Student: What is the target, and where does the antibody sit on it?

Tutor: It is a DUF4911 domain-containing protein from Eubacteriales, possibly just one domain. The site spans helices, a strand and loops. All structures and binding outcomes here come from prediction, not measurement.

Student: The target sequence is METGDKLMNFSEPQGVQLSDLDLIIKARIDRSQIQLLCKLVEGLGHLGVVTTTNKALGEVMIQTTRHCWPELEGVVKEMPLEIEFV

The starting antibody Fv is VH: EVQLVESGGGLVQPGGSLRLSCAASGFTSSTYSMHWVRQAPGKGLEWVAATYNIIDLTTYADSVKGRFTISADTSKNTAYLQMNSLRAEDTAVYYCARNDPTKSSGLQYWGQGTLVTVSS VL: DIQMTQSPSSLSASVGDRVTITCRASQSVSDRFAWYQQKPGKAPKLLIYSADNLQSGVPSRFSGSRSGTDFTLTISSLQPEDFATYYCQQGYKTYTFGQGTKVEIK

Modelled complex:
């Protein structure tokens, strides 16, 4: 039974509208760390949205802006996450 | 002027305890992690512990697991290292350090260190 | 569990020499890799982050490179202020430092 594949809700209130998102970052992360990544991105005040595209393979998509990505990338790489951007 | 200031170092007997503090001031960027790194006299750098407060995670080097506890008080912009069951090999200068959010995996900011001596 | 094997442990060089220090990770660490300089009695100073990015305020004679799990710090023309100990560091799984390379005046 597949549950919880979508880690963030596009309807979240906020400072970032879906129409403002102009950058898609694809990544592979250790499957066990997907929840940590989602917690991180949510805690950063909605600088991006994480969608799990293949849970078994640890494939995720991060939707963000070109303006926000440099900071978001730096913070993600600061965390002890086994993540590779594709 | 950004600054990290360690305190709480001193002389302690083997088996004793000590709590280190790392006070941060002057930073305009957010803090997502704080690290402790130690250096025994005449030796290299050894990472000790980190707290990643935004994801509620703490991590430890194997050499200190079960004996040391890292924590933070974000209202005081201060991190702590509680050191228990101290051994002679824990004698070192203890630095706190943090990343810049745009400088992944690099510890850009360091304190000047506080000396811990574990000796009879 | 990631070991960082740094070499050499020490070297002697003259002002103006090209200096190369290498560090090998025991597994892939992606680009979560940094180089530090430390002078006696001082805290370490970040030189290179993300394997090959020069930290602000660091002279351009310093450069970093990566080939797989092998990382290199190069000082193109050694200056008097560069006599120090250099450390590599991975940040992929927790943090691990190399053993250090002491660069001494010849």
């Amino acid at each position: 039974m597949e549950t919880g594949d979508k880690l963030m809700n596009f309807s979240e209130p906020q400072g970032v509208q879906l129409s403002d998102l102009d950058l898609i970052i694809k990544a592979r992360i250790d499957r066990s760390q997907i929840q940590l990544l989602c917690k991180l991105v949510e805690g950063l005040g909605h600088l991006g949205v994480v969608t799990t595209t293949n849970k078994a393979l640890g494939e995720v998509m991060i939707q963000t802006t070109r303006h926000c990505w440099p900071e978001l990338e730096g913070v993600v790489k600061e965390m002890p996450l086994e993540i590779e951007f594709v | 002027e950004v600054q990290l200031v360690e305190s709480g170092g001193g002389l302690v007997q083997p088996g004793g305890s000590l709590r280190l503090s790392c006070a941060a001031s002057g930073f305009t960027s957010s803090t997502y992690s704080m690290h402790w790194v130690r250096q025994a006299p005449g030796k290299g750098l050894e990472w000790v512990a980190a707290t990643y407060n935004i994801i509620d995670l703490t991590t430890y080097a194997d050499s200190v697991k079960g004996r040391f506890t890292i924590s933070a008080d974000t209202s005081k912009n201060t991190a702590y290292l509680q050191m228990n069951s101290l051994r002679a090999e824990d004698t070192a200068v203890y630095y706190c350090a943090r990343n810049d959010p745009t400088k992944s995996s690099g510890l850009q900011y360091w304190g000047q260190g506080t000396l811990v001596t574990v000796s009879s | 569990d990631i070991q960082m094997t740094q070499s050499p442990s020490s070297l002697s060089a003259s002002v103006g020499d090209r200096v190369t220090i290498t560090c090998r990770a025991s597994q892939s660490v992606s680009d979560r890799f940094a180089w530090y300089q430390q002078k006696p009695g001082k805290a370490p100073k970040l030189l290179i982050y993300s394997a090959d990015n020069l930290q602000s305020g660091v002279p351009s004679r310093f450069s970093g490179s990566r080939s797989g799990t092998d990382f290199t710090l190069t000082i193109s023309s050694l200056q008097p202020e560069d006599f120090a100990t250099y450390y590599c560091q991975q940040g992929y799984k927790t943090y691990t430092f190399g053993q250090g390379t002491k660069v001494e005046i010849k």

Tutor: Numbering runs sequentially along each chain. Antibody residues carry a heavy-chain or light-chain label, and unlabelled residues are the target's. Each candidate is compared with the parent, the best design so far.

Student: Heavy-chain Ile54 packs against Leu40, Gly43, Leu44 and Met79, and heavy-chain Ser104 against Gly74 and Lys77. Does I54W/S104E reduce predicted binding?

Tutor: Yes, sharply, so the parent stays. The tryptophan touches Leu44, Val75 and Met79 but loses Leu40, and the glutamate finds no steady partner. Excess bulk or added charge near acidic Glu78 could be responsible.

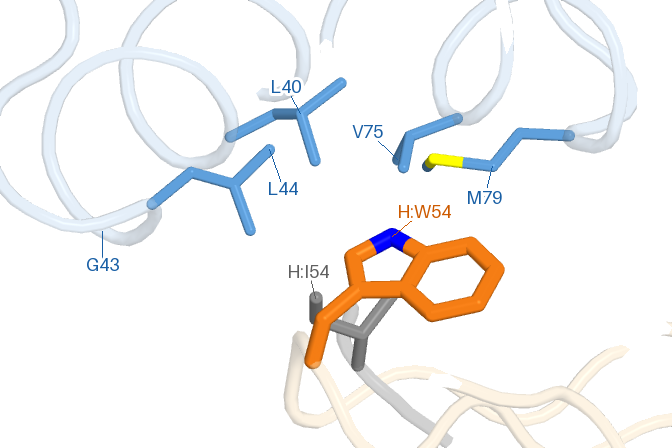
Heavy-chain I54W near Leu40, Leu44, Val75 and Met79, with the old side chain gray, the new orange and target residues blue. Only one of the repeated predictions is pictured each time, with dashes for its possible hydrogen bonds; a bond that most other predictions lack is treated as absent in the text.

Student: Heavy-chain Leu57 rests on Pro80, and light-chain Gly91 grazes Lys77. Does L57Y/G91N leave binding unchanged?

Tutor: No, predicted binding goes up, and this becomes the parent. The tyrosine packs against Leu36 and Met79, while the asparagine hydrogen-bonds to the backbone of Lys77 and Glu78. Either could help.

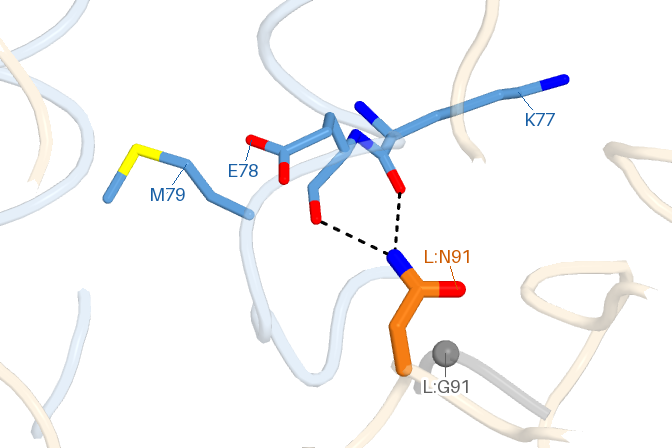
Light-chain G91N beside Lys77, Glu78 and Met79.

Student: Heavy-chain Tyr52 contacts Met79, and light-chain Asn91 makes those backbone bonds. Is Y52K/N91R an upgrade or a downgrade?

Tutor: A large predicted downgrade, with no reliable placement on the target. Long, charged side chains may fit poorly where a ring and a compact amide sit.

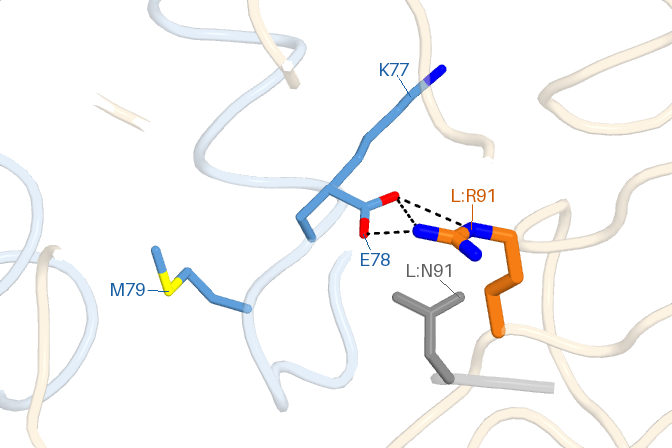
Light-chain N91R beside Lys77, Glu78 and Met79.

Student: Light-chain Tyr95 hydrogen-bonds to Glu78 and packs on Pro80. Is binding lower or higher after Y52R/Y95T, which also replaces heavy-chain Tyr52 at Met79?

Tutor: Much lower, by prediction. The arginine keeps Met79 and forms a salt bridge with Glu78, but the threonine makes no steady contact. One new charge pair apparently cannot replace two rings.

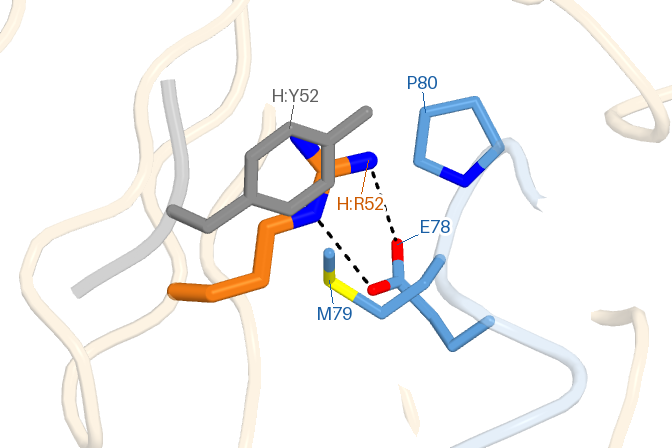
Heavy-chain Y52R near Glu78, Met79 and Pro80.

Student: Heavy-chain Pro101 lies against Val75 and Glu78, and light-chain Tyr95 against Glu78 and Pro80. Any penalty from P101A/Y95D?

Tutor: Yes, a large predicted penalty. The alanine only brushes the target, and the aspartate has no stable contact. Lost packing is a plausible cause, as is putting an acid near Glu78.

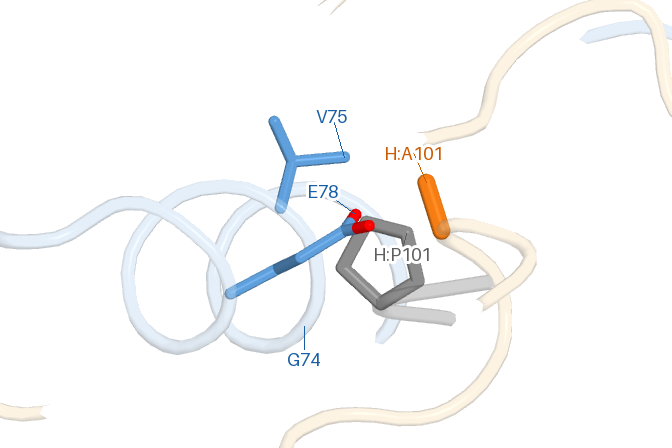
Heavy-chain P101A near Gly74, Val75 and Glu78.

Student: Light-chain Tyr92 and Lys93 both pack against Glu82. Does Y92G/K93H cost us anything?

Tutor: Yes, much predicted binding is lost, and the docking becomes uncertain. Removing a ring and a positive charge probably weakens the hold on this acidic stretch.

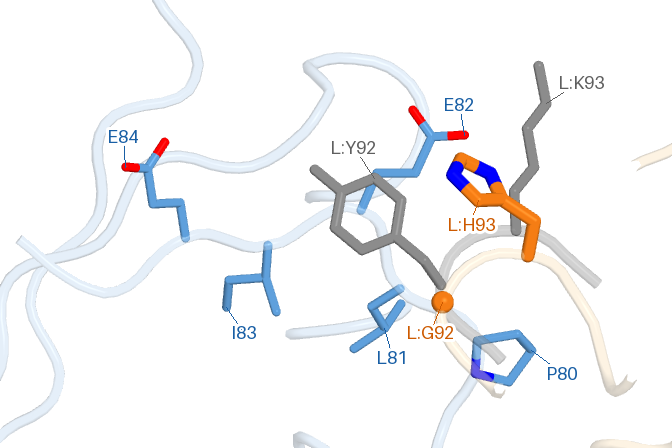
Light-chain Y92G/K93H along Pro80 to Glu84.

Student: Light-chain Asp31 forms a salt bridge with Lys77, and light-chain Asn91 bonds to the backbone there. Does D31L/N91P reduce binding?

Tutor: Yes, greatly in the prediction, which settles on no convincing arrangement. Neither new side chain can hydrogen-bond, so both polar anchors are presumably lost.

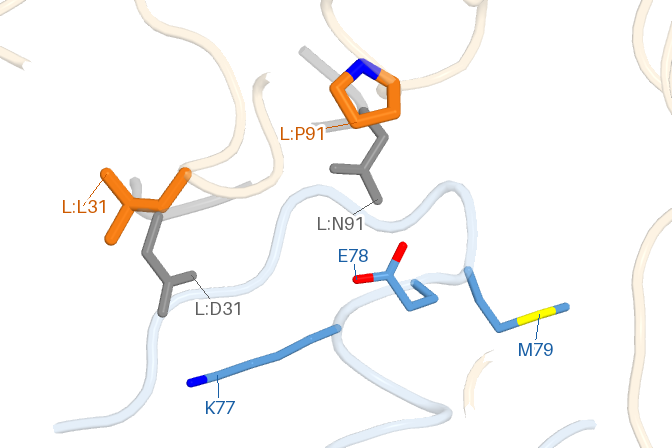
Light-chain D31L/N91P around Lys77, Glu78 and Met79.

Student: In this parent, heavy-chain Ile54 touches Leu40 and Leu44, while heavy-chain Ser104 has no steady contact. Does I54F/S104P leave binding unchanged?

Tutor: No, modelled binding rises, and both mutations carry forward. The phenylalanine spans Leu40, Val75 and Met79, and the proline packs against Gly74 and Lys77. A ring smaller than tryptophan may suit this hydrophobic patch, though the partner mutation and parent also differ.

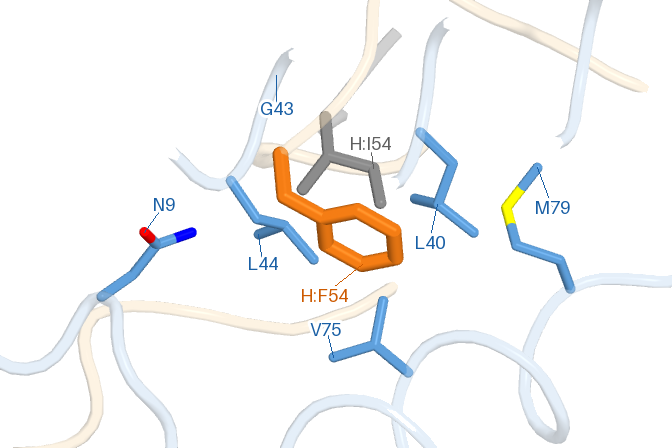
Heavy-chain I54F among Leu40, Leu44, Val75 and Met79.

Student: Heavy-chain Tyr57 covers Leu36 and Met79. Light-chain Arg32 touches Lys77 and Ile83 and bonds to the Leu81 and Ile83 backbone. Is Y57M/R32W an upgrade or a downgrade?

Tutor: A steep predicted downgrade, without a trustworthy binding position. Tryptophan is unlikely to reproduce arginine's backbone bonds, and methionine lacks the ring's flat surface.

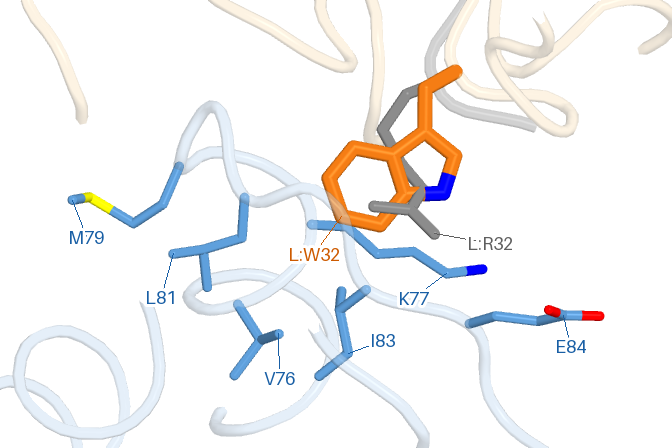
Light-chain R32W near Lys77, Leu81 and Ile83.

Student: Heavy-chain Pro104 packs on Gly74 and Lys77, and light-chain Lys93 on Glu82. Is binding lower or higher after P104G/K93R?

Tutor: Neither; the prediction is essentially the same, so the parent stays. The glycine makes only glancing contact, while the arginine gains a salt bridge with Glu82. The effects may cancel, or both may be small.

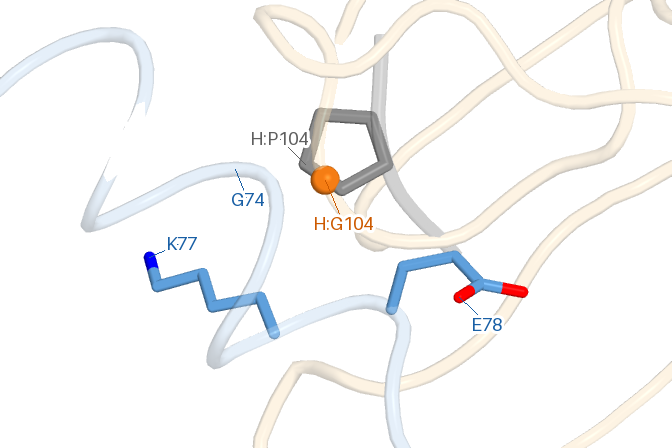
Heavy-chain P104G beside Gly74, Lys77 and Glu78.

Student: Heavy-chain Phe54 contacts Leu40, Val75 and Met79. Light-chain Tyr95 contacts Pro80 and the Glu78 backbone. Any penalty from F54I/Y95F?

Tutor: Yes, a predicted penalty. The isoleucine packs only against Leu44, and the new phenylalanine has no steady contact. Reduced hydrophobic coverage may explain it, though a hydrogen bond disappears too.

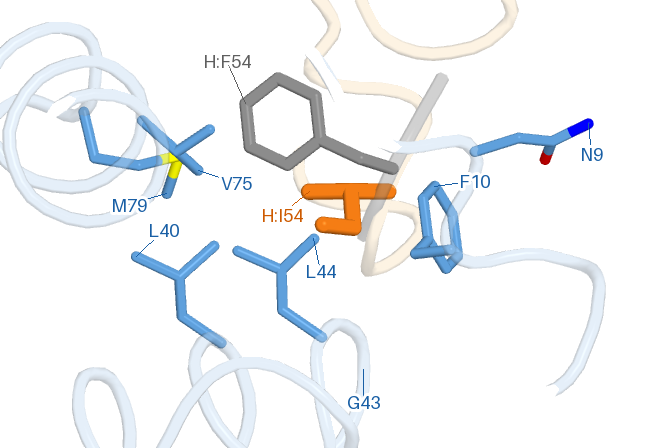
Heavy-chain F54I among Leu40, Leu44, Val75 and Met79.

Student: Heavy-chain Tyr57 lies on Leu36 and Met79, and light-chain Asp31 pairs with Lys77. Does Y57G/D31F cost us anything?

Tutor: Yes, predicted binding falls a long way, and no dependable complex emerges. Giving up both ring packing and a salt bridge is the likely reason.

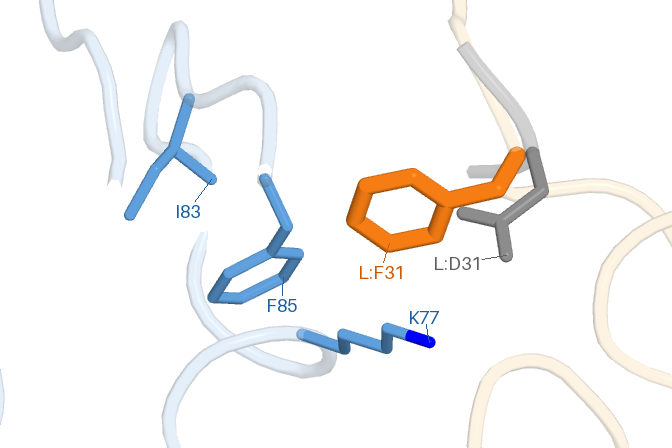
Light-chain D31F near Lys77, Ile83 and Phe85.

Student: Heavy-chain Asn99 hydrogen-bonds to Glu78. Light-chain Tyr92 packs on Glu82 and Ile83, with a backbone bond to Leu81. Does N99G/Y92F reduce binding?

Tutor: No, it increases predicted binding, giving a new parent. The glycine hardly touches Glu78, which now packs against heavy-chain Phe54. The new phenylalanine keeps the tyrosine's packing, with its backbone bond going to Glu82. Extra room around Glu78 might help, but the contacts don't clearly explain the gain.

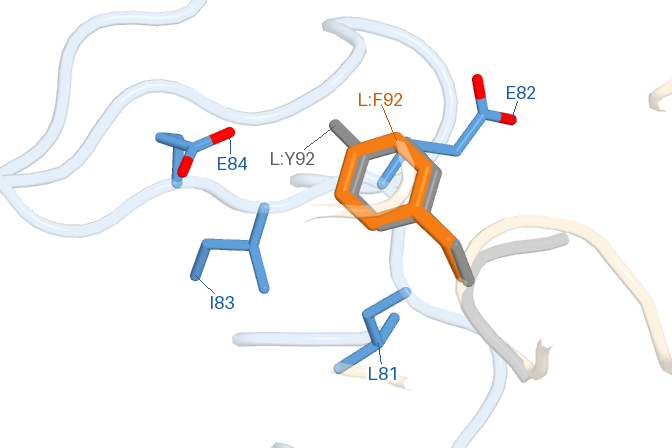
Light-chain Y92F along Leu81 to Glu84.

Student: Heavy-chain Gly99 skims Glu78, and light-chain Thr94 skims Pro80. Does G99E/T94Y leave binding unchanged?

Tutor: No, computed binding drops sharply. The new glutamate presses against Glu78, so repulsion between like charges is the main suspect. The tyrosine scarcely reaches Pro80.

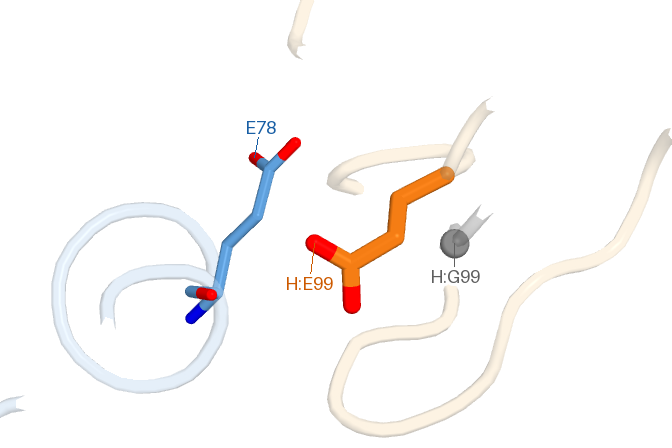
Heavy-chain G99E next to Glu78.

Student: Heavy-chain Tyr52 touches Met79, and heavy-chain Ile55 touches Lys39, Leu40 and Met79. Is Y52S/I55M an upgrade or a downgrade?

Tutor: A major predicted downgrade, with the antibody's position left in doubt. A small serine and a flexible methionine may fail to enclose Met79.

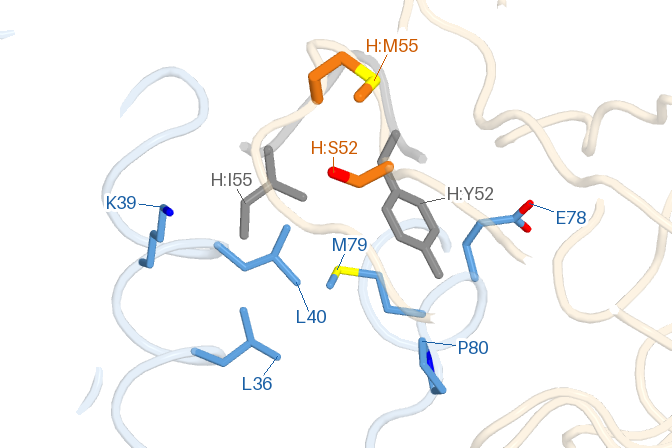
Heavy-chain Y52S/I55M laid onto the parent's pose, near Lys39, Leu40 and Met79.

Student: Light-chain Ser28 grazes Glu84, while light-chain Arg32 touches Lys77 and bonds to the Leu81 and Ile83 backbone. Is binding lower or higher after S28N/R32T?

Tutor: Lower, in the model. The asparagine gains a hydrogen bond to Glu84, and the threonine keeps Lys77 but loses both backbone bonds. Those probably matter more than the new one.

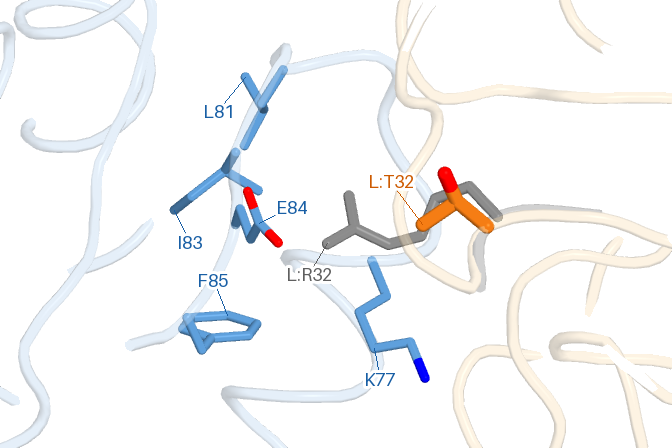
Light-chain R32T near Lys77, Leu81 and Ile83.

Student: Heavy-chain Ser33 hydrogen-bonds to Glu78, and heavy-chain Tyr57 packs on Leu36 and Met79. Any penalty from S33T/Y57F?

Tutor: None predicted, and no bonus either, so the parent stays. The threonine touches Glu78 without the hydrogen bond, and the phenylalanine keeps both contacts. The ring seems to matter more than its hydroxyl.

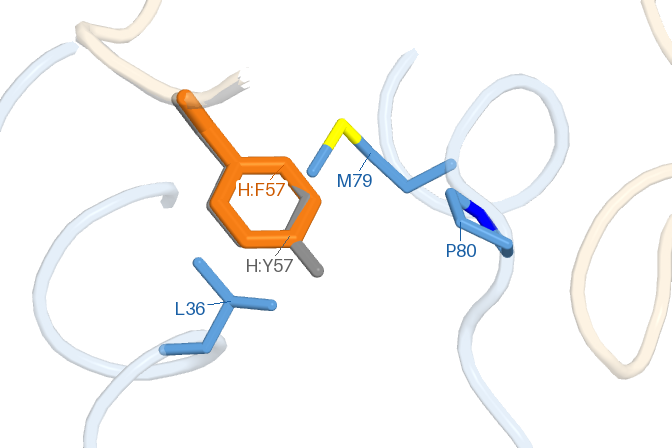
Heavy-chain Y57F near Leu36, Met79 and Pro80.

Student: Heavy-chain Tyr52 contacts Met79, and light-chain Tyr95 contacts Pro80 and bonds to the Glu78 backbone. Does Y52F/Y95F cost us anything?

Tutor: No cost; predicted binding holds, and the parent stays. Heavy-chain Phe52 packs on Glu78 and Met79, and light-chain Phe95 keeps Pro80. Both hydroxyls look dispensable, which points toward F54I as the cause of the earlier F54I/Y95F loss, without proving it.

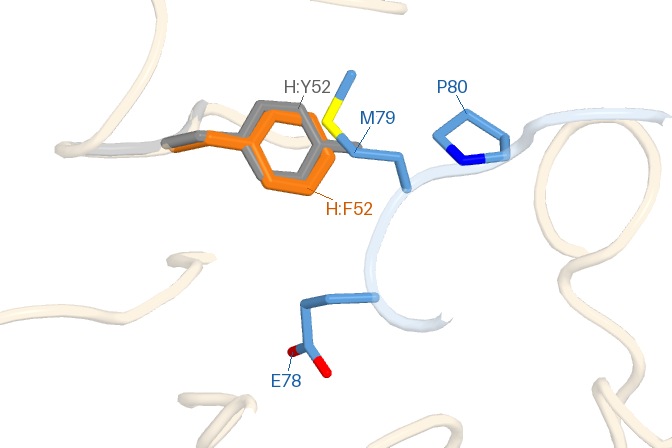
Heavy-chain Y52F near Glu78, Met79 and Pro80.

Student: Which design is best overall?

Tutor: The one carrying heavy-chain I54F/L57Y/N99G/S104P and light-chain G91N/Y92F. It is predicted to bind far better than the start, with a confidently modelled interface. Its sequence is VH: EVQLVESGGGLVQPGGSLRLSCAASGFTSSTYSMHWVRQAPGKGLEWVAATYNFIDYTTYADSVKGRFTISADTSKNTAYLQMNSLRAEDTAVYYCARGDPTKPSGLQYWGQGTLVTVSS VL: DIQMTQSPSSLSASVGDRVTITCRASQSVSDRFAWYQQKPGKAPKLLIYSADNLQSGVPSRFSGSRSGTDFTLTISSLQPEDFATYYCQQNFKTYTFGQGTKVEIK

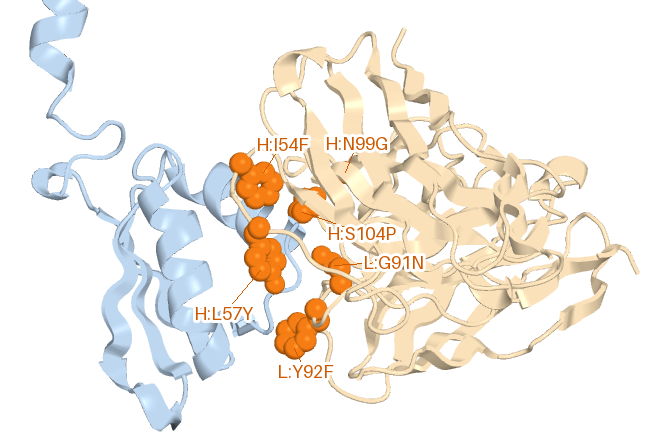
The final complex, with the target pale blue, the antibody pale orange and side chains that differ from the start as orange spheres.

Student: So what does this target want from a binder?

Tutor: Mutations came in pairs, so individual assignments are inferences. The predictions favor hydrophobic cover around Leu36, Leu40, Leu44, Val75 and Met79: phenylalanine at heavy-chain 54, isoleucine at 55, and tyrosine or phenylalanine at 52 and 57. Near Val75 and Glu78, they favor proline at heavy-chain 101 and glycine at 99.

The light chain supplies polar anchors: light-chain Asp31 for the charge of Lys77, and light-chain Arg32 and Asn91 for exposed backbone from Lys77 to Ile83. Rings at light-chain 92 and 95 pack along Pro80 to Ile83, with lysine or arginine at light-chain 93 facing Glu82.

The predictions disfavor acids near Glu78, replacing those rings with small or charged side chains, and stripping out the light-chain polar anchors.